# Side-chain substitutions in a minibinder against a DUF488 domain-containing protein

The target is a DUF488 domain-containing protein from a marine sediment metagenome, and the sequence used here may represent a single domain. The binder is a 63-residue miniprotein with two helices.

Target sequence: MILEGYFAKINDYTEDELKLCVASSYPFFVKKGRMTHFPSLAPSEELLRGYKAGEVTWEQYTDKFTDEMRRWMSKQSLKWLKQRDKVGDMIRLLCYERADDRKCHRFLLLDILNSMEDE

Starting binder sequence: QDDFDEYDMENFIEFFKEMPEDLQELEELFREEGPGKKRVKIIKIFLDIYNYFYNQFKEVLEA

A model of the two together, with the target as the first chain:
């Protein structure tokens, strides 16, 4: 089962799940070892900056982020996650954004994983 | 199938550079708190990640 969350709530999640940091930088306020860093699942700094500056719409961001996830390391990370989900492992994808409006790449990652075929 | 370029190589290398530091922090935690079922599981997951990505990269080299 692949779940989502954000760093500020990390102490509220169960200890039985694997926690992945899907931000480009590991947060300084989370002790190393609490999360496994997967920076290949984060948006490029350029794309995120463009979105935050209002230069890129959410729809454009979605398309561009999905393109970025086609790179080799990102693709392998998604395939690995898909295999873990298939075998019943509990994994939570964590990033900085609370994203009450669900406009965060961690939700796009869930959409991508749900659309992937098992191979 | 997949193109593998210098950017992909840099990401792969950076990913593997971080793993030894994570393992070192886990070892220190084991020394302070002792081994537990959760810590053994975490180590097994790190080994699975390492083996998975190594094998995927090995396929690129052998293509």
């Amino acid at each position: 089962m692949i779940l989502e969350g954000y760093f500020a709530k990390i102490n509220d999640y169960t200890e039985d799940e694997l926690k992945l940091c899907v931000a480009s930088s590991y947060p300084f306020f989370v002790k190393k070892g609490r999360m496994t860093h997967f920076p290949s699942l984060a948006p490029s700094e350029e794309l995120l900056r463009g979105y935050k500056a209002g230069e890129v719409t959410w729809e454009q961001y979605t398309d561009k982020f999905t393109d970025e996830m086609r790179r080799w390391m990102s693709k392998q990370s998604l395939k690995w996650l898909k295999q873990r989900d298939k075998v019943g492992d509990m994994i939570r994808l964590l990033c900085y954004e609370r994203a009450d409006d669900r406009k965060c790449h961690r939700f796009l990652l869930l959409d991508i994983l749900n659309s992937m075929e098992d191979e | 199938q997949d193109d593998f370029d210098e950017y992909d190589m840099e990401n792969f290398i950076e990913f593997f550079k971080e793993m030894p530091e994570d393992l070192q922090e886990l070892e220190e935690l084991f020394r302070e708190e002792g081994p537990g079922k959760k810590r053994v599981k975490i180590i097994k997951i790190f080994l699975d990640i390492y083996n998975y990505f190594y094998n995927q990269f090995k396929e690129v080299l052998e293509a």

The site combines a target helix bearing W72, M73, Q76 and W80 with the strand residue L18 and neighbouring loops, which supply T36, F38 and R71. Both binder helices lie against this surface, and the binder's N-terminal loop reaches the region around W72.

All structures are predicted, and every statement about binding comes from computational assessment of their interfaces, not from measurement. Each variant is built from, and compared with, the best design so far, called the parent.

## 1. F46->H

Following F46->H, the complex is predicted to be about as stable as before. In the binder's second helix, F46 rests against the target's loop residue T36. Histidine maintains this contact and adds a hydrogen bond to the threonine, suggesting that a polar ring can stand in for a nonpolar one without net benefit. The parent is retained.

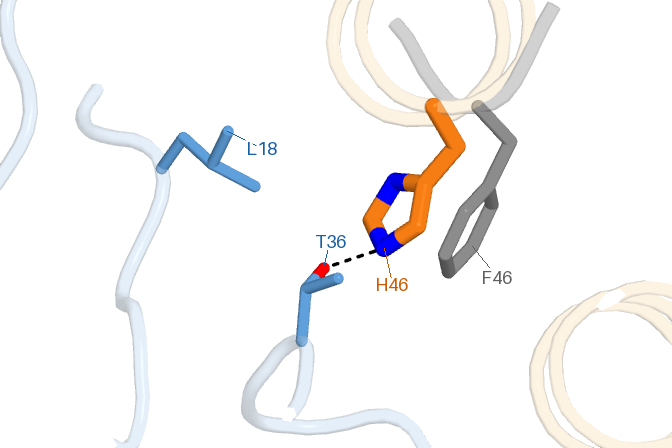
F46->H near target L18 and T36, with the old side chain in gray, the new one in orange and target residues in blue. Here and below, any dashes link polar atoms that lie close in one sampled model; the text follows the consensus of the predictions, so the two can differ.

## 2. Y52->F

Y52->F, in the second helix, strengthens predicted binding. The tyrosine lies against target Q76, K79 and W80, and phenylalanine keeps these partners while also reaching Q83. The lost hydroxyl has no hydrogen bond to the target, so a plain ring may fit better between the tryptophan and the aliphatic parts of the surrounding side chains. This variant becomes the parent.

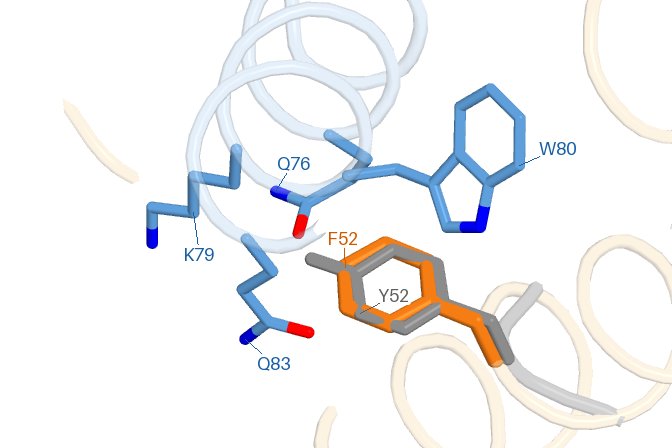
Y52->F beside target Q76, K79, W80 and Q83.

## 3. I49->A

Carrying I49->A, the binder is expected to bind like the parent. This second-helix isoleucine touches target F38 and W80, whereas alanine reaches only W80. Other contacts shift: binder D8, for example, loses its salt bridge to target R71 but gains a hydrogen bond to the M73 backbone. The bulk of I49 appears dispensable, although the mutation is not kept.

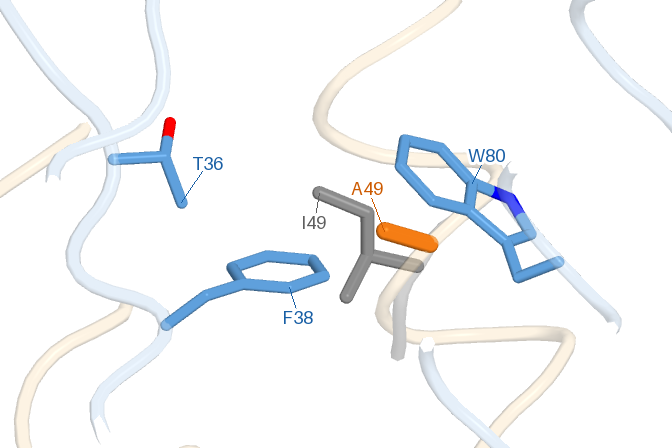
I49->A with target T36, F38 and W80.

## 4. F12->S

F12->S is a large predicted loss for binding. From the first helix, F12 covers target W72 and M73, and with serine the binder can no longer be placed reliably. A small polar side chain probably leaves this hydrophobic patch poorly covered. The parent is unchanged.

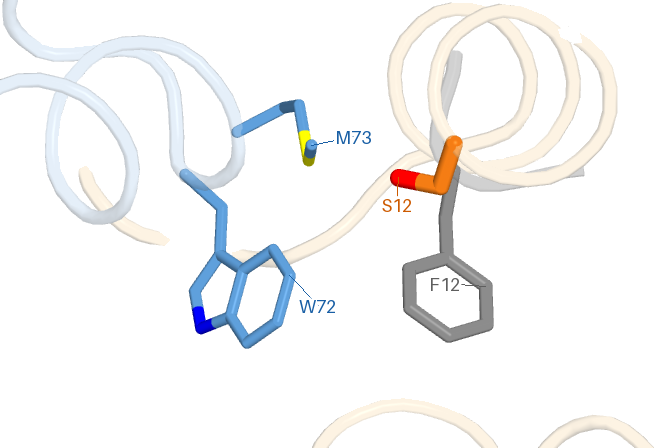
F12->S next to target W72 and M73.

## 5. D5->Y

After D5->Y, the binder is predicted to hold the target far more loosely than the parent does. D5, in the N-terminal loop, forms a salt bridge with target R71. The tyrosine variant yields no dependable model of the complex, so lost charge and added bulk are both possible causes. Aspartate is retained.

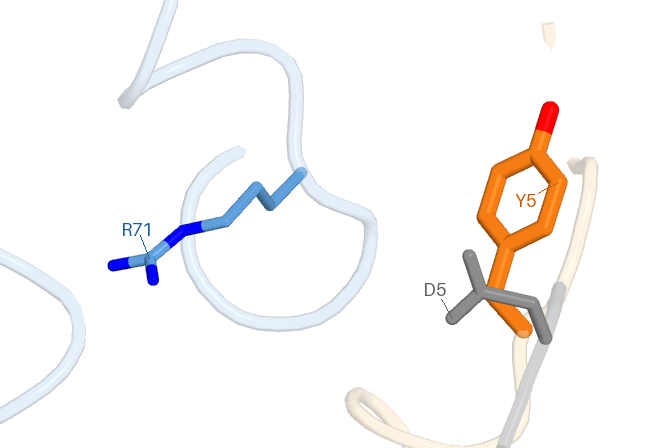
D5->Y near target R71.

## 6. D48->H

Carrying D48->H, the binder forms a weaker predicted interaction than the parent. In the second helix, D48 hydrogen-bonds to target W80 and pairs with R84. The variant's placement is uncertain, but a bulkier, mostly neutral histidine is unlikely to reproduce both roles of the carboxylate. The mutation is discarded.

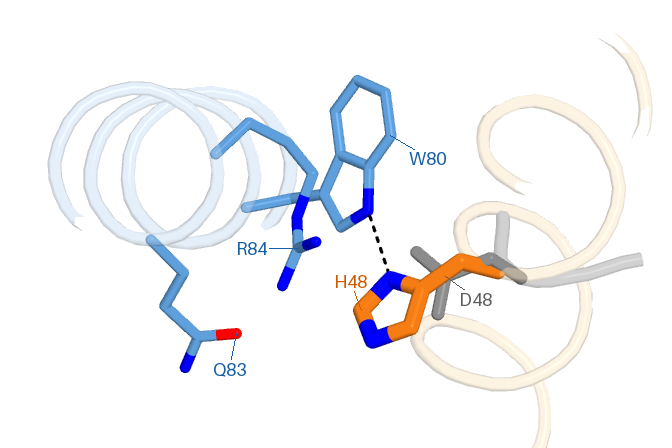
D48->H with target W80, Q83 and R84.

## 7. N11->M

Following N11->M, the modelled stability of the complex is essentially unchanged. The first-helix asparagine contacts target M73, and the longer methionine extends to P39 and S40 as well. However, binder D5 and D8 lose their salt bridges to target R71 amid other rearrangements, which may offset the added packing. The parent is kept.

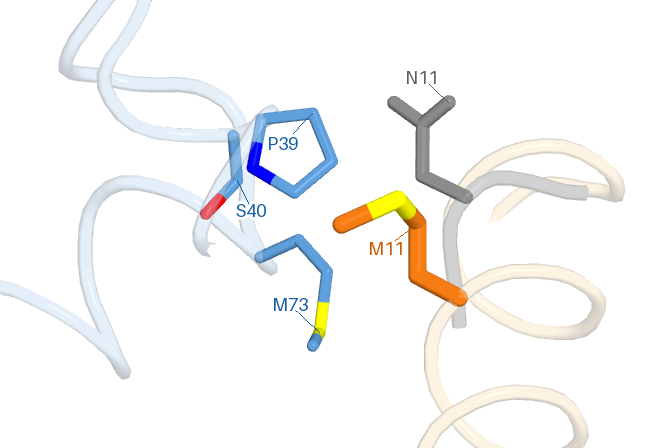
N11->M beside target P39, S40 and M73.

## 8. D8->Y

D8->Y, in the first helix, greatly weakens predicted binding. The aspartate pairs with target R71 and sits against W72, close enough in the starting design to hydrogen-bond to its backbone. No trustworthy arrangement emerges with tyrosine, whose large neutral ring plausibly suits this close polar contact poorly. D8 is retained.

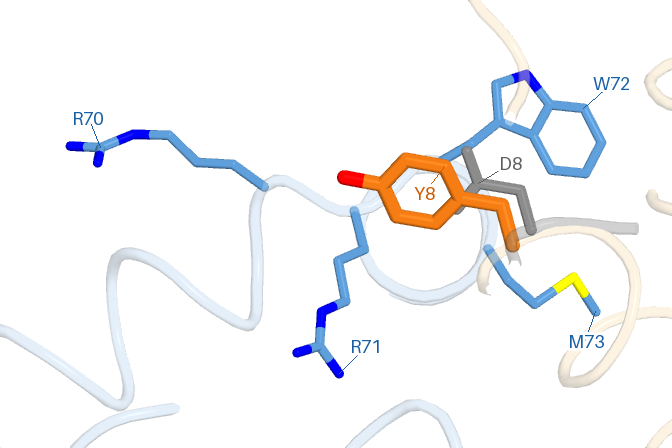
D8->Y with target R70, R71, W72 and M73.

## 9. D2->H

Carrying D2->H, the binder is computed to bind about as well as the parent. Although this loop aspartate pairs with target K75 in the starting design, it has no consistent partner in the current parent. Histidine settles against target R70 and R71, but contacts so near a presumably mobile terminus may contribute little. The mutation is not adopted.

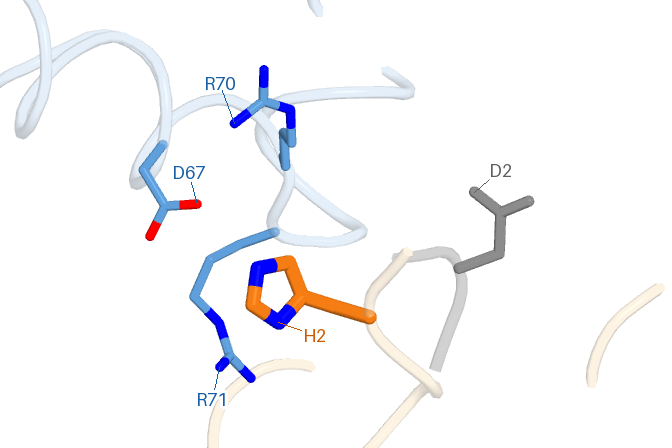
D2->H near target D67, R70 and R71, with the old binder superimposed on the new pose.

## 10. K38->Q

K38->Q is predicted to be neutral for binding. The binder's K38, in the second helix, forms a salt bridge with target E15, which glutamine replaces with a hydrogen bond to the same residue's backbone. Binder E18 also gains contact with target H37. The positive charge thus seems replaceable by a neutral hydrogen-bonding group, and the parent stays.

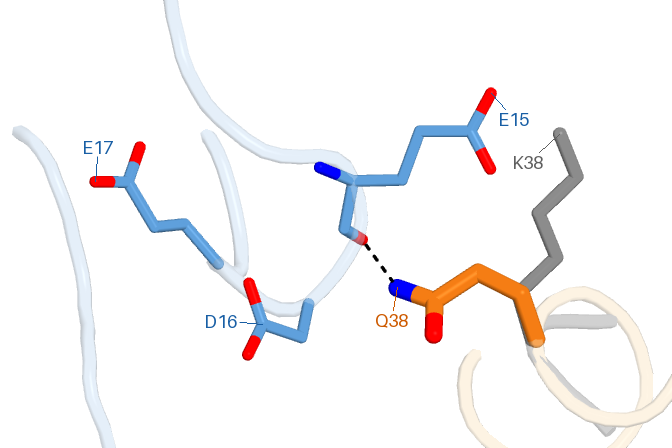
K38->Q beside target E15, D16 and E17.

## 11. F12->M

After F12->M, the binder is expected to hold the target about as tightly as the parent does. Methionine preserves the contacts with target W72 and M73, while polar contacts around target E15 and D16 shift. Taken with the serine result, this suggests that position 12 needs hydrophobic bulk but not necessarily a ring. F12 is kept.

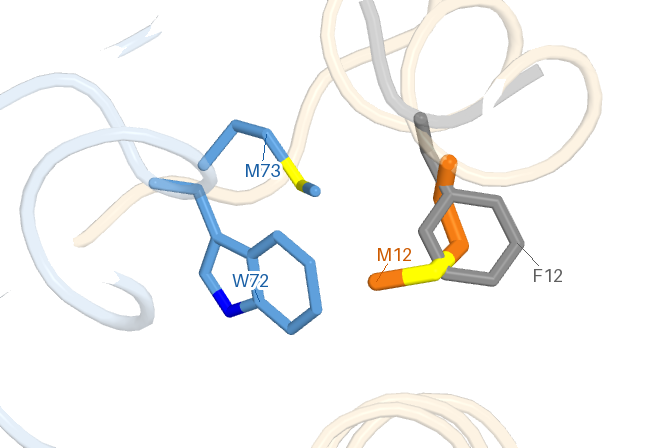
F12->M against target W72 and M73.

## 12. L29->M

Carrying L29->M, the binder forms a predicted interaction that matches the parent's. L29, late in the first helix, leans on target K31, whereas methionine only grazes G33. Exchanging one flexible nonpolar side chain for another apparently secures no better hold on this loop, and the parent is unchanged.

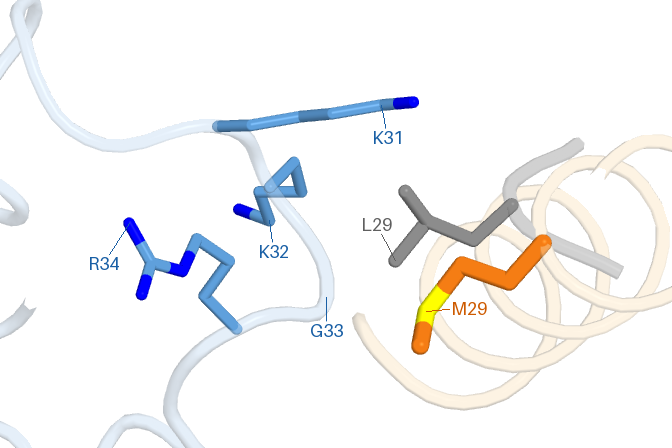
L29->M beside target K31, K32, G33 and R34.

## 13. F52->L

Following F52->L, the complex is predicted to be much less stable. F52 spans target Q76, K79, W80 and Q83, and the leucine variant has no well-defined binding mode. Since both tyrosine and phenylalanine support the interface, a broad aromatic face probably matters more here than hydrophobicity alone. Phenylalanine remains.

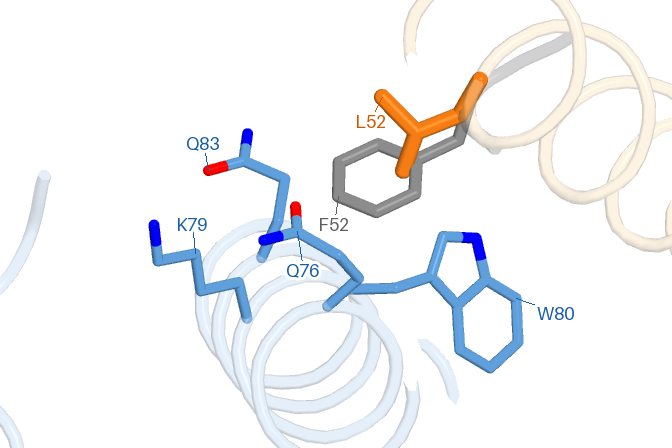
F52->L with target Q76, K79, W80 and Q83.

## 14. L29->F

L29->F, in the first helix, greatly strengthens predicted binding. Phenylalanine keeps leucine's contact with target K31 and extends over G33 and R34. A flat, rigid ring may cover the glycine and its long-chain neighbours in a way that leucine and methionine cannot. Elsewhere, binder I42 gains contact with target E17 and L18, while binder N11 largely withdraws from target M73, so the benefit may not be purely local. This variant becomes the parent.

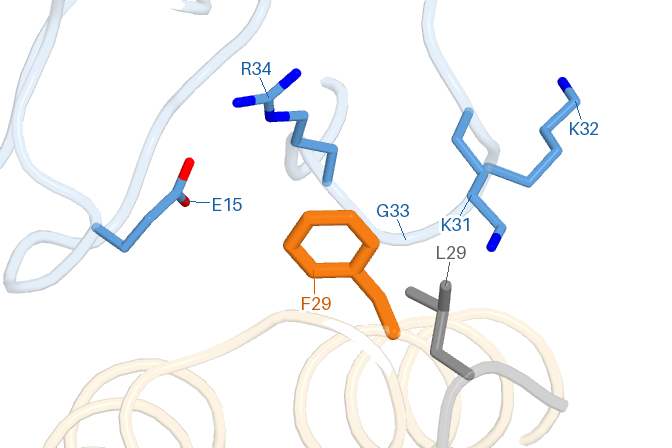
L29->F with target E15, K31, K32, G33 and R34.

## 15. N11->L

Carrying N11->L, the binder is expected to bind far worse than the parent. N11 now only brushes target M73, yet leucine leaves the docking unresolved. So slight a contact does not explain the loss. Branching may be harder to accommodate than methionine's flexible chain, although that mutation was tested in a different parent. N11 is retained.

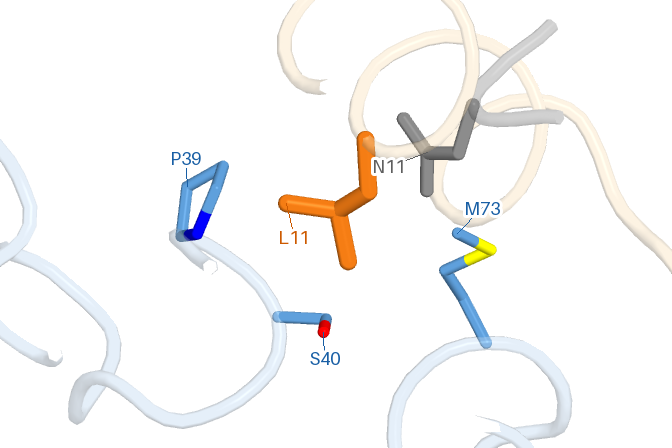
N11->L near target P39, S40 and M73.

## 16. I45->V

I45->V is a large loss for predicted binding. From the second helix, I45 nestles among target L18, W80, D89 and I91. Valine is only one methylene group smaller, but the variant gives no reliable complex. This largely hydrophobic pocket seems to require the full reach of isoleucine, which is kept.

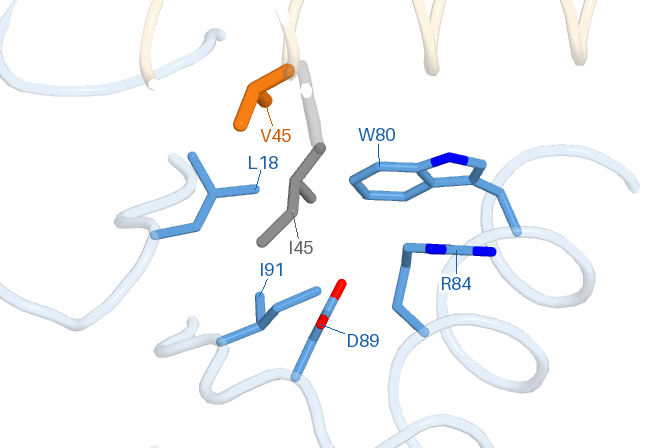
I45->V among target L18, W80, R84, D89 and I91.

## 17. F4->M

After F4->M, the binder is predicted to hold the target more tightly than the parent does. Both side chains reach from the N-terminal loop to target W72, so the contacts do not account for the gain. Flexible methionine may simply conform better to the indole ring. This variant becomes the parent.

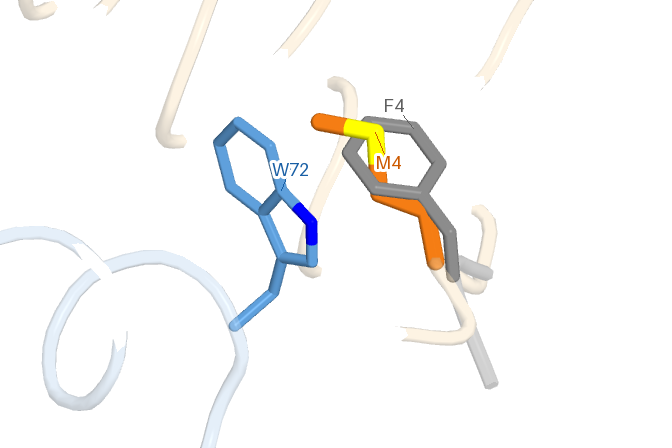
F4->M against target W72.

## 18. F12->Y

Carrying F12->Y, the binder forms a modelled interaction comparable to the parent's. Tyrosine covers target W72 and M73 as phenylalanine does, and its hydroxyl finds no hydrogen-bond partner on the target. The result again points to a need for a sizeable nonpolar surface at this position. The parent is retained.

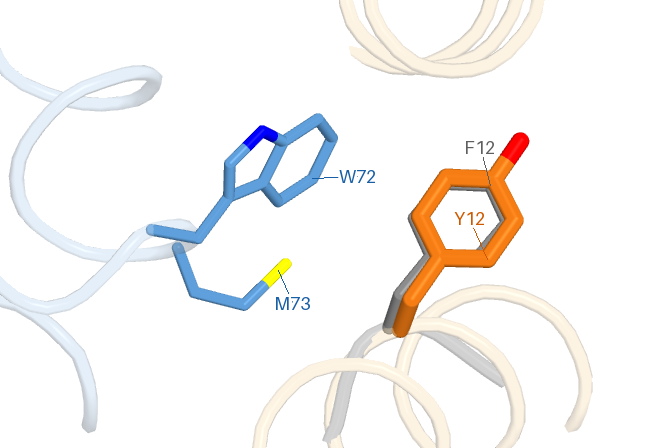
F12->Y against target W72 and M73.

## 19. F46->L

Following F46->L, the complex is predicted to be far less stable. Leucine still touches target T36 and adds L18, but binder I45 loses contact with target L18 and I91. New salt bridges, from binder R39 to target E15 and binder K41 to target D89, do not compensate. Given that histidine was tolerated in an earlier parent, a flat ring at position 46 may help keep I45 seated. The mutation is discarded.

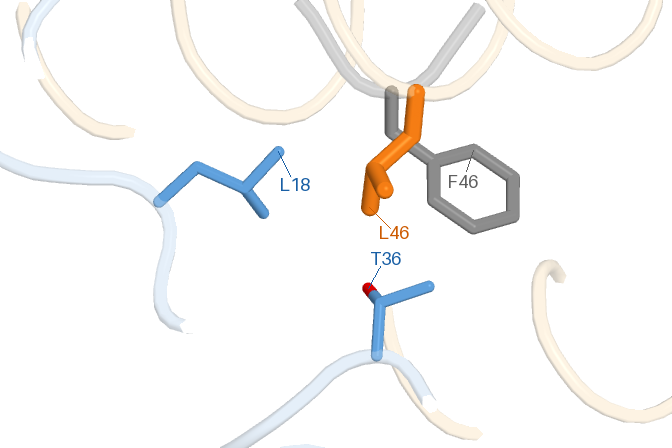
F46->L near target L18 and T36.

## The final design and the preferences of the target

The best design overall carries F4->M + L29->F + Y52->F. Its predicted binding is far better than that of the starting design, and its interface is modelled with confidence.

Final binder sequence: QDDMDEYDMENFIEFFKEMPEDLQELEEFFREEGPGKKRVKIIKIFLDIYNFFYNQFKEVLEA

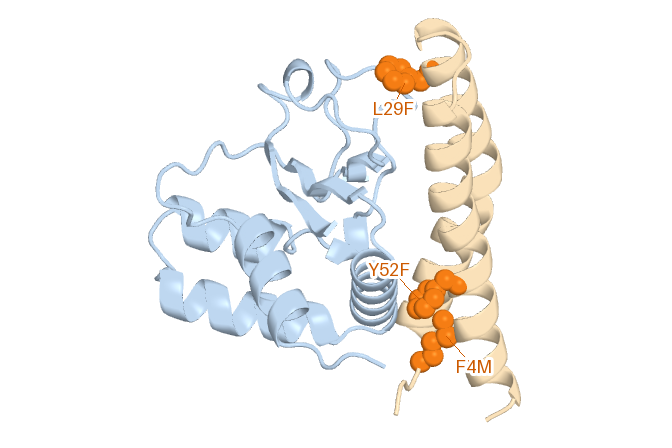
The final complex, with the target in pale blue, the binder in pale orange and side chains that differ from the start as orange spheres.

The predictions favor a binder with closely fitted nonpolar side chains along the site. Phenylalanine is preferred at binder position 29, over the target's K31, G33 and R34, and at position 52, beside target W80. Position 46 appears to need a ring against target T36, and position 45 favors isoleucine in the pocket around target L18 and I91. At the target's W72 and M73, position 12 accepts phenylalanine, methionine or tyrosine, while methionine is preferred to phenylalanine at position 4.

The predictions also favor keeping the binder's aspartates at positions 5 and 8, facing target R71, and at position 48, facing target W80 and R84. Binder positions 2, 38 and 49 tolerate the substitutions tested, without predicted benefit. The changes to avoid are rings in place of those three aspartates, serine at position 12, valine at position 45, and leucine at positions 11, 46 or 52. Across this site, the models favor a matching side-chain shape over hydrophobicity or additional contacts alone.